The target is holo-[acyl-carrier-protein] synthase from bacteria, and the binder is a nanobody. Residues are numbered sequentially along each chain.

Target sequence: MRVGCDIIAISRIEKIHSRHGKNFLDKFLNPKEQILIKNPATLAGLWAAKEAASKALGVGICELCSFFDIEISKDEKNAPKLKYSQKITKDFNITQTSLSISHDNGFAIAIVAVV
Starting nanobody, the first baseline: QVQLVESGGGLVQAGGSLKVSCAASGRIDSSYYLAWFRQAPGKEREFVSGISYDGIAHYADSVKGRFTISRDNTKNTVSLQMDSLKPEDTAVYYCAAVQNPGVAYYLPLIYDYWGQGTQVTVSS

The predicted pose of the binder on its target:
């Protein structure tokens, strides 16, 4: 089992988004993921989730794993879900993924478990 | 609060080598990732190479194997040794700094501090 975790100040992500708008969003979120943004906290949560997912692989974002190799969605109970690209899933022999996102006191945290 | 000054740019023939350096001053500590970006006329600023305080380096695919980044934490300098230069490497090279960029080290949008740039011209 592999685990990745990330914590980020919501204000840091909000500042970048305020300055660069959709250009920033387009750098790390596909159109379906952009629909998930409800407020600055959810945006920071998406960022933390992608950082945590890359850390769970032990490599971070690099030529082997980009932001677009990681897709975040919601299930029917509105719980966050994470899926790696088919290439990454095969290369790391991934069979299961789990994602949890939390917000408190101006921070977003995400934890990703991979089996 | 962080100042960055590039040096070492110039004119070089294709196949040649050049070293650019960046002096960082002000409130710089071990949380800062130092990076080189470049911008050719009419193109967007693009990541070239970056290095963490602990020496973890990244390279754009277009320069991997030809460029070597190094960092001297005692002098707060970062250098980029550029070998086997090509005309397409012609650009203004910018030094940049950001705290804890995580996986987003290649995105110019997140960087807080930038130098003035140094011109590198590679003639055929």
């Amino acid at each position: 089992m592999r685990v990745g975790c990330d914590i980020i100040a919501i204000s840091r992500i909000e500042k970048i988004h305020s300055r660069h708008g959709k250009n920033f969003l387009d750098k790390f979120l596909n159109p379906k993921e952009q629909i998930l943004i409800k407020n600055p906290a959810t945006l920071a949560g998406l960022w933390a989730a992608k950082e945590a997912a890359s850390k769970a692989l032990g490599v971070g974002i690099c030529e082997l794993c980009s932001f677009f190799d990681i897709e975040i969605s919601k299930d029917e109970k509105n719980a966050p879900k994470l899926k790696y690209s088919q290439k990454i899933t095969k290369d790391f022999n991934i069979t299961q993924t789990s994602l949890s996102i939390s917000h408190d006191n101006g921070f977003a945290i995400a934890i990703v478990a991979v089996v | 609060q962080v100042q960055l000054v590039e040096s070492g740019g110039g004119l070089v023939q294709a196949g040649g080598s050049l070293k650019v350096s960046c002096a960082a001053s002000g409130r710089i500590d071990s949380s800062y990732y130092l990076a080189w970006f470049r911008q050719a006329p009419g193109k967007e600023r693009e990541f070239v190479s970056g290095i963490s305080y602990d020496g973890i380096a990244h390279y754009a695919d277009s320069v991997k194997g030809r460029f070597t980044i190094s960092r001297d934490n005692t002098k707060n300098t970062v250098s980029l040794q550029m070998d086997s230069l090509k005309p397409e490497d012609t650009a203004v090279y910018y030094c940049a700094a950001v705290q804890n960029p995580g996986v987003a080290y290649y995105l110019p949008l997140i960087y807080d501090y930038w130098g003035q740039g140094t011109q590198v011209t590679v003639s055929s």

Every structure, contact and binding outcome described here is computed; none has been measured in a laboratory.

Rate leucine in place of Ala104 as positive, negative or null for affinity.

Prediction: Negative, most likely, and by a large margin. Ala104 sits in CDR3, the nanobody's third binding loop, where its small side chain rests against the target's Trp47 and Phe67. With leucine, the model finds no placement it can trust, so the new contacts can't be read. One plausible reason is size: leucine may be too bulky for this spot. The baseline is unchanged.

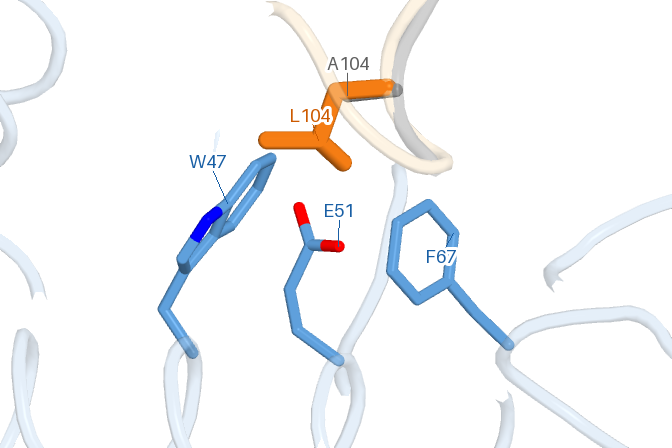
Leucine in place of Ala104 (orange; old side chain gray), laid onto the baseline's pose near the target's Trp47, Glu51 and Phe67 (blue). These views use one predicted model apiece and draw its polar contacts as dashes; the text follows the consensus of the predictions, so the two can differ.

Is binding to the target enhanced by a candidate with valine in place of Asn100, arginine in place of Pro101 and alanine in place of Leu109?

Prediction: No, strongly diminished. All three positions are in CDR3. In the baseline, Asn100's backbone hydrogen-bonds to the target's Arg12, Pro101 makes only slight contact, and Leu109 covers the target's His20 and Lys27. The candidate has no reliable modelled pose. Alanine probably covers less of the target than leucine did, but with three replacements at once, the blame can't be assigned. The baseline stays.

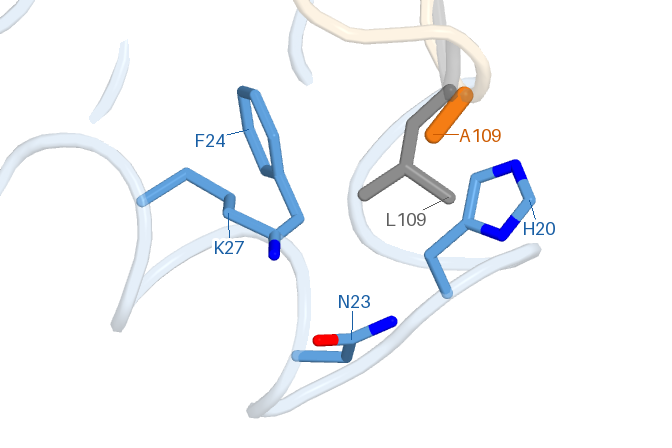
Alanine in place of Leu109, laid onto the baseline's pose, with the target's His20, Asn23, Phe24 and Lys27.

Would isoleucine in place of Val103, serine in place of Tyr106 and valine in place of Leu107 be considered affinity-maturing changes?

Prediction: No, together they erode affinity. In the baseline, these CDR3 side chains are all buried against the target: Val103 on Glu51, Ile61 and Phe67, Tyr106 on Phe67, and Leu107 on Lys27. The candidate's own placement is too uncertain to interpret. Serine is much smaller than tyrosine and may leave Phe67 exposed, though the other two replacements could matter as much. None is kept.

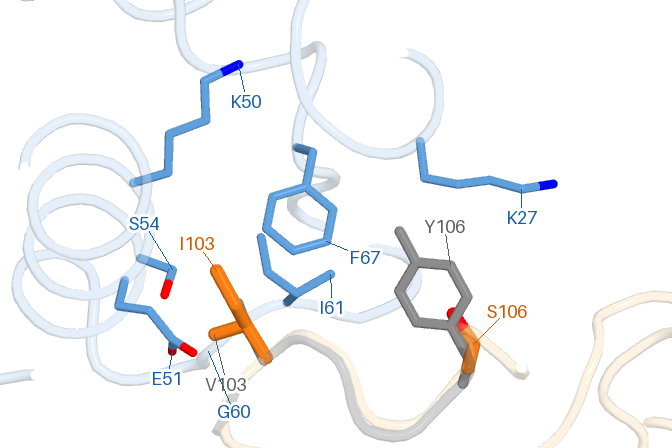
Isoleucine in place of Val103 and serine in place of Tyr106, near the target's Glu51, Ile61 and Phe67.

With tyrosine in place of Pro108, is binding to the target tightened or loosened?

Prediction: Tightened, by the look of it, and by a large margin. Pro108, in CDR3, has no steady contact with the target. Tyrosine at the same position forms a hydrogen bond with the target's Asn23. This is the only replacement, so the predicted gain belongs to it. The likely reason is that tyrosine offers a polar group where proline's side chain has none. Tyr108 joins the baseline.

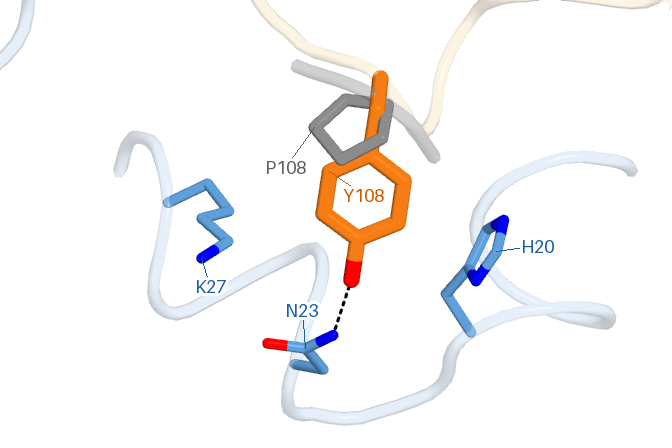
Tyrosine in place of Pro108, with the target's His20, Asn23 and Lys27.

Rate tyrosine in place of Pro101, phenylalanine in place of Tyr105 and serine in place of Tyr108, made together, as positive, negative or null for affinity.

Prediction: Negative, most likely, and strongly so. In CDR3, Phe105 still rests on the target's Cys62, as Tyr105 did. Tyr101 finds no steady contact, and Ser108 loses the hydrogen bond to the target's Asn23. That lost bond is a reasonable suspect, since serine is polar but much shorter than tyrosine. The trio wasn't separated, however, and the baseline stands.

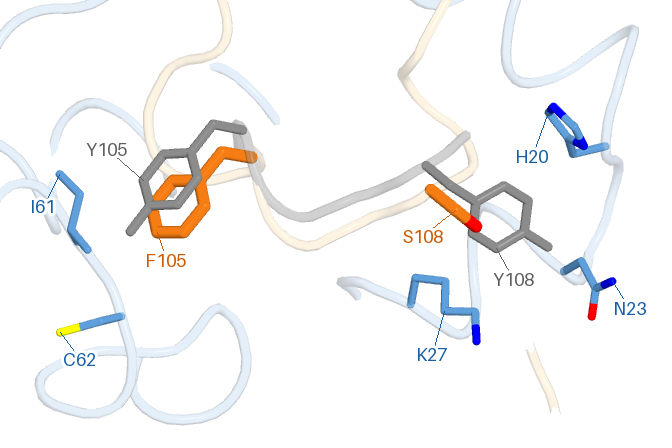
Phenylalanine in place of Tyr105 and serine in place of Tyr108, with the target's Asn23, Ile61 and Cys62.

Is binding to the target enhanced by a candidate with leucine in place of Tyr106, phenylalanine in place of Leu107 and glutamate in place of Leu109?

Prediction: No, sharply diminished. Glu109 gains a salt bridge with the target's Lys27, and Phe107 keeps the contacts of Leu107. But Leu106 loses Tyr106's hold on the target's Ile61, Cys62 and Phe67, and Tyr108 loses its hydrogen bond to Asn23. The new charge pair apparently doesn't make up for the losses. All three replacements are dropped.

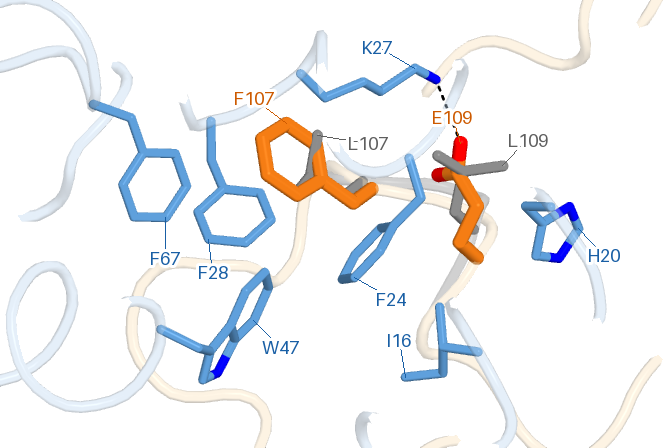
Glutamate in place of Leu109 and phenylalanine in place of Leu107, near the target's His20, Phe24, Lys27 and Trp47.

Would serine in place of Pro101, glycine in place of Val103 and serine in place of Tyr106 be considered affinity-maturing changes?

Prediction: No, the set erodes affinity. Gly103 keeps the loop's backbone hydrogen bond to the target's Glu51 but gives up Val103's packing on Glu51, Ser54 and Ile61. Ser106 has no steady contact, while Ser101 touches the target as lightly as Pro101 did. The probable cause is lost side-chain bulk, shared between positions 103 and 106 in some unknown proportion. The baseline holds.

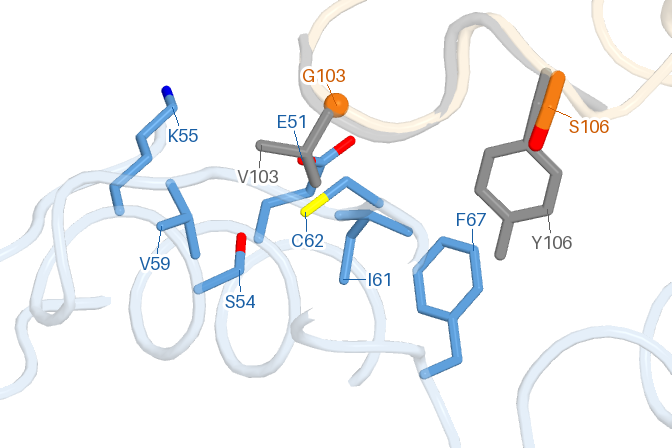
Glycine in place of Val103 and serine in place of Tyr106, near the target's Glu51, Ser54, Ile61 and Phe67.

With valine in place of Tyr105, isoleucine in place of Tyr106 and serine in place of Leu107, is binding to the target tightened or loosened?

Prediction: Loosened, by the look of it, and heavily. Val105 and Ser107 have no steady contacts, so the packing on the target's Cys62 from position 105 and on Lys27, Trp47 and Phe67 from position 107 is gone. Ile106 keeps only Cys62. Smaller side chains in this stretch of CDR3 probably cover too little surface, although no single replacement can be blamed. None carries forward.

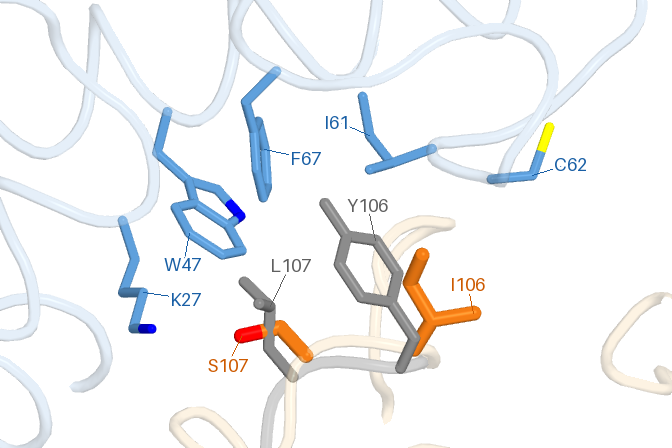
Isoleucine in place of Tyr106 and serine in place of Leu107, with the target's Lys27, Trp47, Ile61, Cys62 and Phe67.

Rate aspartate in place of Pro101, serine in place of Ala104 and tyrosine in place of Leu109, as one candidate, as positive, negative or null for affinity.

Prediction: Negative, most likely, by a wide margin. Yet the new contacts look attractive: Asp101 forms a salt bridge with the target's Lys55, Ser104 hydrogen-bonds to Glu51, and Tyr109 adds Ile16 to the surface Leu109 covered. Against that, Tyr108 loses its hydrogen bond to Asn23. On balance, the contacts don't explain so large a drop. The baseline remains.

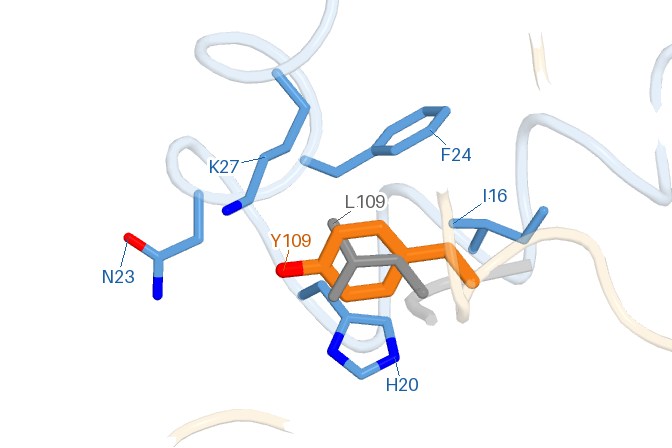
Tyrosine in place of Leu109, with the target's Ile16, His20, Asn23, Phe24 and Lys27.

Is binding to the target enhanced by a candidate with threonine in place of Val103, histidine in place of Leu109 and leucine in place of Ile110?

Prediction: Yes, enhanced. Thr103 keeps the backbone hydrogen bond to the target's Glu51, and its side chain adds hydrogen bonds to Glu51 and to the backbone of Ile61. His109 still covers His20, Phe24 and Lys27 and gains a hydrogen bond to Asn23. Leu110 keeps Trp47 but leaves Ile16. The added polar contacts are the likeliest source of the gain, whose shares are unknown. All three replacements enter the baseline.

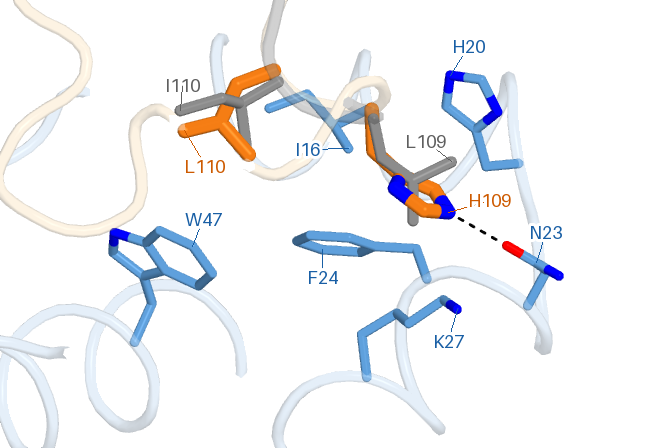
Histidine in place of Leu109 and leucine in place of Ile110, with the target's Ile16, His20, Asn23 and Trp47.

Would arginine in place of Gln99, serine in place of Ala104 and phenylalanine in place of His109 be considered affinity-maturing changes?

Prediction: No, they erode affinity badly. Arg99 keeps the backbone hydrogen bond to the target's Arg12, and Ser104 gains one to Glu51 while losing contact with Phe67. Phe109 covers more of the target, including Ile16, but loses His109's hydrogen bond to Asn23, probably because its ring has no polar atom. How much each replacement costs is unresolved. The baseline stays put.

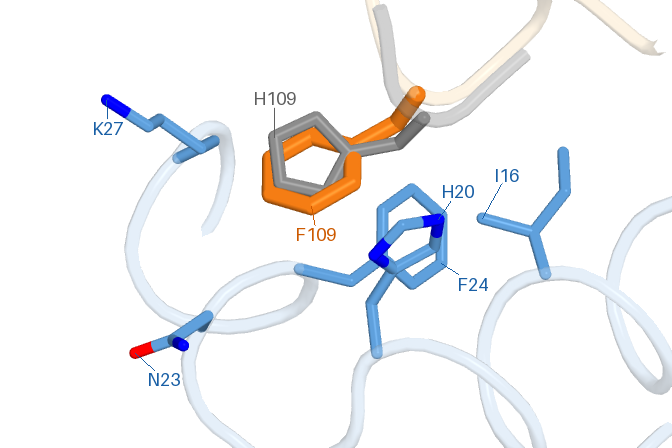
Phenylalanine in place of His109, with the target's Ile16, His20, Asn23, Phe24 and Lys27.

With serine in place of Pro101, asparagine in place of Thr103 and tryptophan in place of Tyr108, is binding to the target tightened or loosened?

Prediction: Loosened, by the look of it, and by a lot. Asn103 still rests on the target's Gly60 and Ile61 but makes none of Thr103's hydrogen bonds. Trp108 stays against His20 without the bond to Asn23, and Ser101 hardly matters to the contacts. Losing hydrogen bonds at two positions is the likely problem; simply being polar, as asparagine is, doesn't replace threonine. The replacements are discarded.

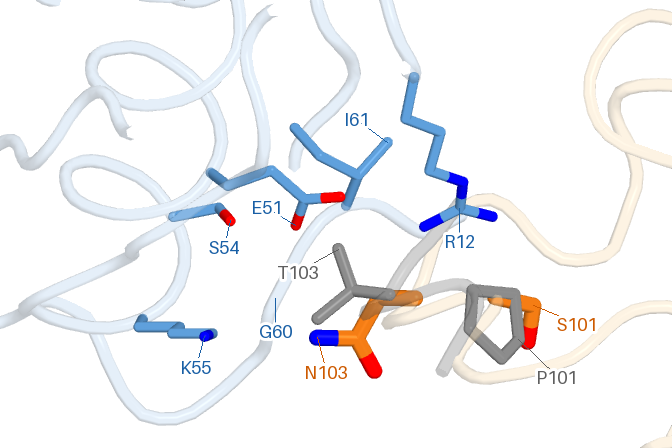
Asparagine in place of Thr103 and serine in place of Pro101, near the target's Arg12, Glu51, Gly60 and Ile61.

Rate isoleucine at three CDR3 positions, in place of Val98, Thr103 and Leu110, as positive, negative or null for affinity.

Prediction: Negative, most likely. Ile103 packs on the target's Ser54 and Phe67, but without a polar side chain it can't make Thr103's side-chain hydrogen bonds to Glu51 and the Ile61 backbone. Ile110 regains contact with Ile16, and Ile98 changes little. New salt bridges from the binder's Lys64 and Asp112 don't rescue the candidate. Lost polar contacts at 103 may explain it, but the three weren't tested apart. The baseline stands.

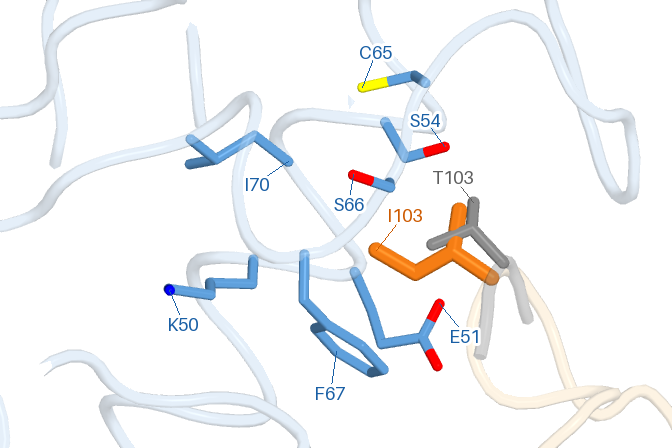
Isoleucine in place of Thr103, with the earlier binder laid onto the new pose, near the target's Glu51, Ser54 and Phe67.

Is binding to the target enhanced by a candidate with threonine in place of Ala104, lysine in place of Tyr106 and asparagine in place of Tyr108?

Prediction: No, greatly diminished. Thr104 trades the target's Trp47 for Ile61, Lys106 finds no steady partner where Tyr106 packed on Ile61, and Asn108 only grazes His20, losing the hydrogen bond to Asn23. Asparagine is probably too short to do tyrosine's job, though the other two replacements may be equally costly. Nothing is carried forward.

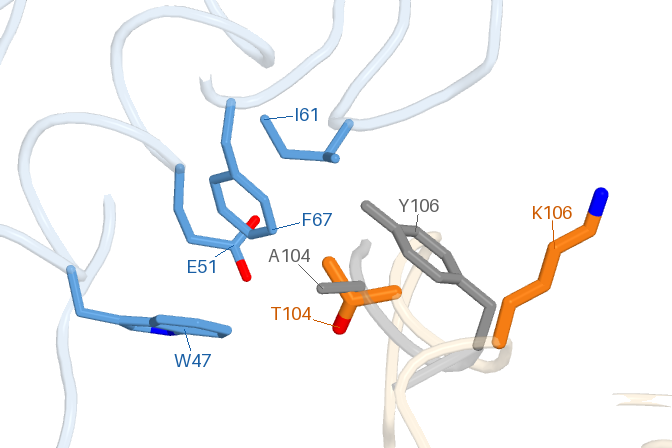
Threonine in place of Ala104 and lysine in place of Tyr106, with the target's Trp47, Glu51, Ile61 and Phe67.

Would arginine in place of His58, methionine in place of Gly102 and arginine in place of Tyr106 be considered affinity-maturing changes?

Prediction: Yes, as a set they mature affinity. Met102 packs on the target's Ile8 and Trp47, where Gly102 did very little. Arg106 exchanges Tyr106's packing on Ile61 for a salt bridge with Glu63. Arg58, in CDR2, has no steady contact, just like His58. The gain plausibly comes from new greasy contact and paired opposite charges, in unknown shares. All three join the baseline.

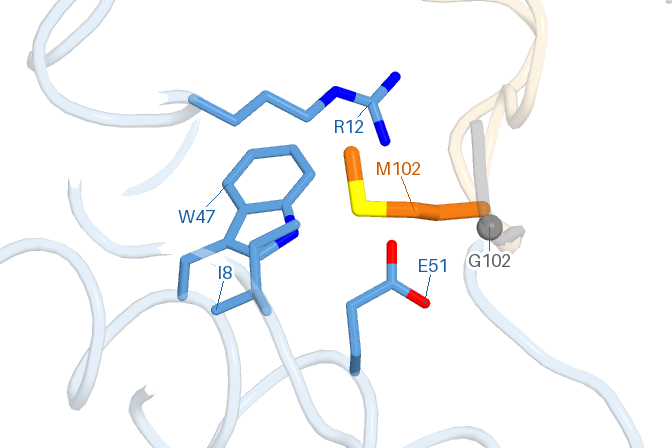
Methionine in place of Gly102, with the target's Ile8, Arg12, Trp47 and Glu51.

With phenylalanine in place of His109, this time alone, is binding to the target tightened or loosened?

Prediction: Loosened, by the look of it. Phe109 keeps the target's His20, Phe24 and Lys27 and adds Ile16, but the hydrogen bond to Asn23 disappears. Tyr108 also stops packing on His20. As the only replacement, phenylalanine carries the predicted loss itself. The missing polar contact probably outweighs the extra greasy one. His109 stays in the baseline.

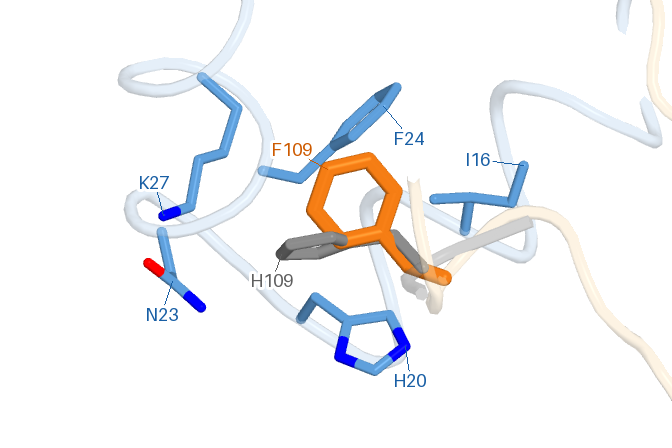
Phenylalanine in place of His109, with the target's Ile16, His20, Asn23, Phe24 and Lys27.

Rate asparagine in place of Leu107, glycine in place of Leu110 and leucine in place of Tyr111, made together, as positive, negative or null for affinity.

Prediction: Negative, most likely, and severely. In the baseline, Leu107 packs on the target's Lys27 and Trp47, Leu110 also packs on Trp47, and Tyr111 makes only faint contact with Arg19. The candidate's pose can't be trusted, so its contacts stay unknown. Removing two greasy side chains beside Trp47 is a likely cause, but not a proven one. The baseline is kept.

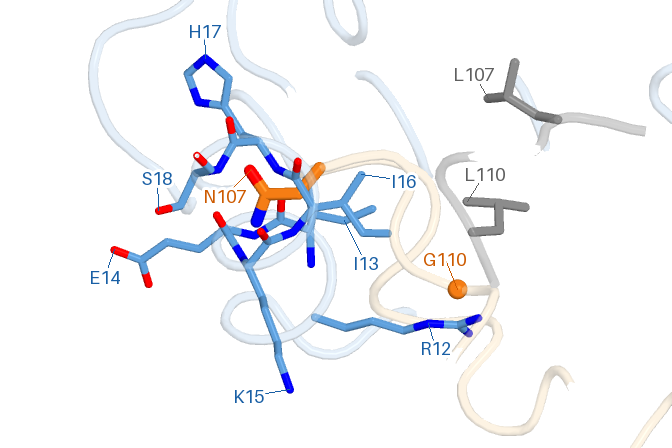
Asparagine in place of Leu107 and glycine in place of Leu110, laid onto the baseline's pose, near the target's Arg12, Ile16 and His17.

Is binding to the target enhanced by arginine in place of Leu110?

Prediction: No, far diminished. Leu110 packs on the target's Trp47 from the end of CDR3. With arginine, the model gives no dependable pose, so what the new side chain touches is unknown. This replacement is made alone, so the predicted loss is its own. A charged side chain is probably a poor substitute for a greasy one here. Leu110 remains.

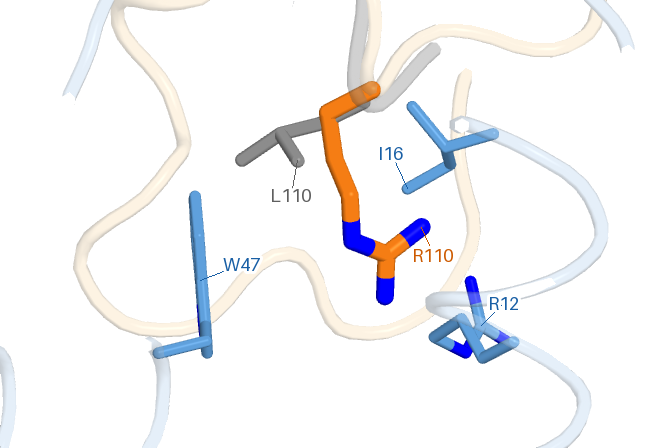
Arginine in place of Leu110, laid onto the baseline's pose, with the target's Arg12, Ile16 and Trp47.

The best design overall is therefore the baseline as it now stands, predicted to bind far better than the starting nanobody. It carries Arg58, Met102, Thr103, Arg106, Tyr108, His109 and Leu110.

Final design: QVQLVESGGGLVQAGGSLKVSCAASGRIDSSYYLAWFRQAPGKEREFVSGISYDGIARYADSVKGRFTISRDNTKNTVSLQMDSLKPEDTAVYYCAAVQNPMTAYRLYHLYDYWGQGTQVTVSS

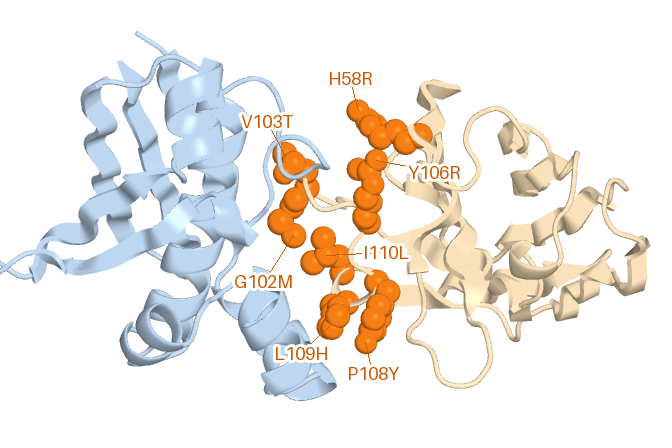
The whole modelled complex, with the target in pale blue, the binder in pale orange, and the side chains that differ from the start as orange spheres.

What does this target want from a binder? The predictions favor a CDR3 that combines greasy packing with well-placed polar contacts. The clearest evidence is at three positions tested alone. Position 108 favors tyrosine, which reaches the target's Asn23; serine, tryptophan and asparagine all lost that bond in losing groups. Position 109 favors histidine over phenylalanine, so covering the surface isn't enough without a polar link to Asn23. Position 110 favors a greasy side chain against Trp47 and disfavors arginine; leucine's edge over isoleucine is less certain.

Position 104 favors a small alanine. Leucine fails there alone, while serine and threonine fail only in company. Position 107 seems to suit leucine, though its alternatives were never isolated.

Other lessons rest on groups. Threonine at 103 seems to suit Glu51 and the Ile61 backbone better than valine, isoleucine, glycine or asparagine. Methionine at 102 adds packing on Ile8 and Trp47. Arginine at 106 pairs with Glu63, whereas lysine, tried on an earlier baseline, found no partner, so positive charge alone is no guarantee. Arg58 has no visible role.

What to avoid, on these predictions, is bulk at 104, charge at 110, and any exchange that gives up the Asn23 hydrogen bonds for a new contact elsewhere.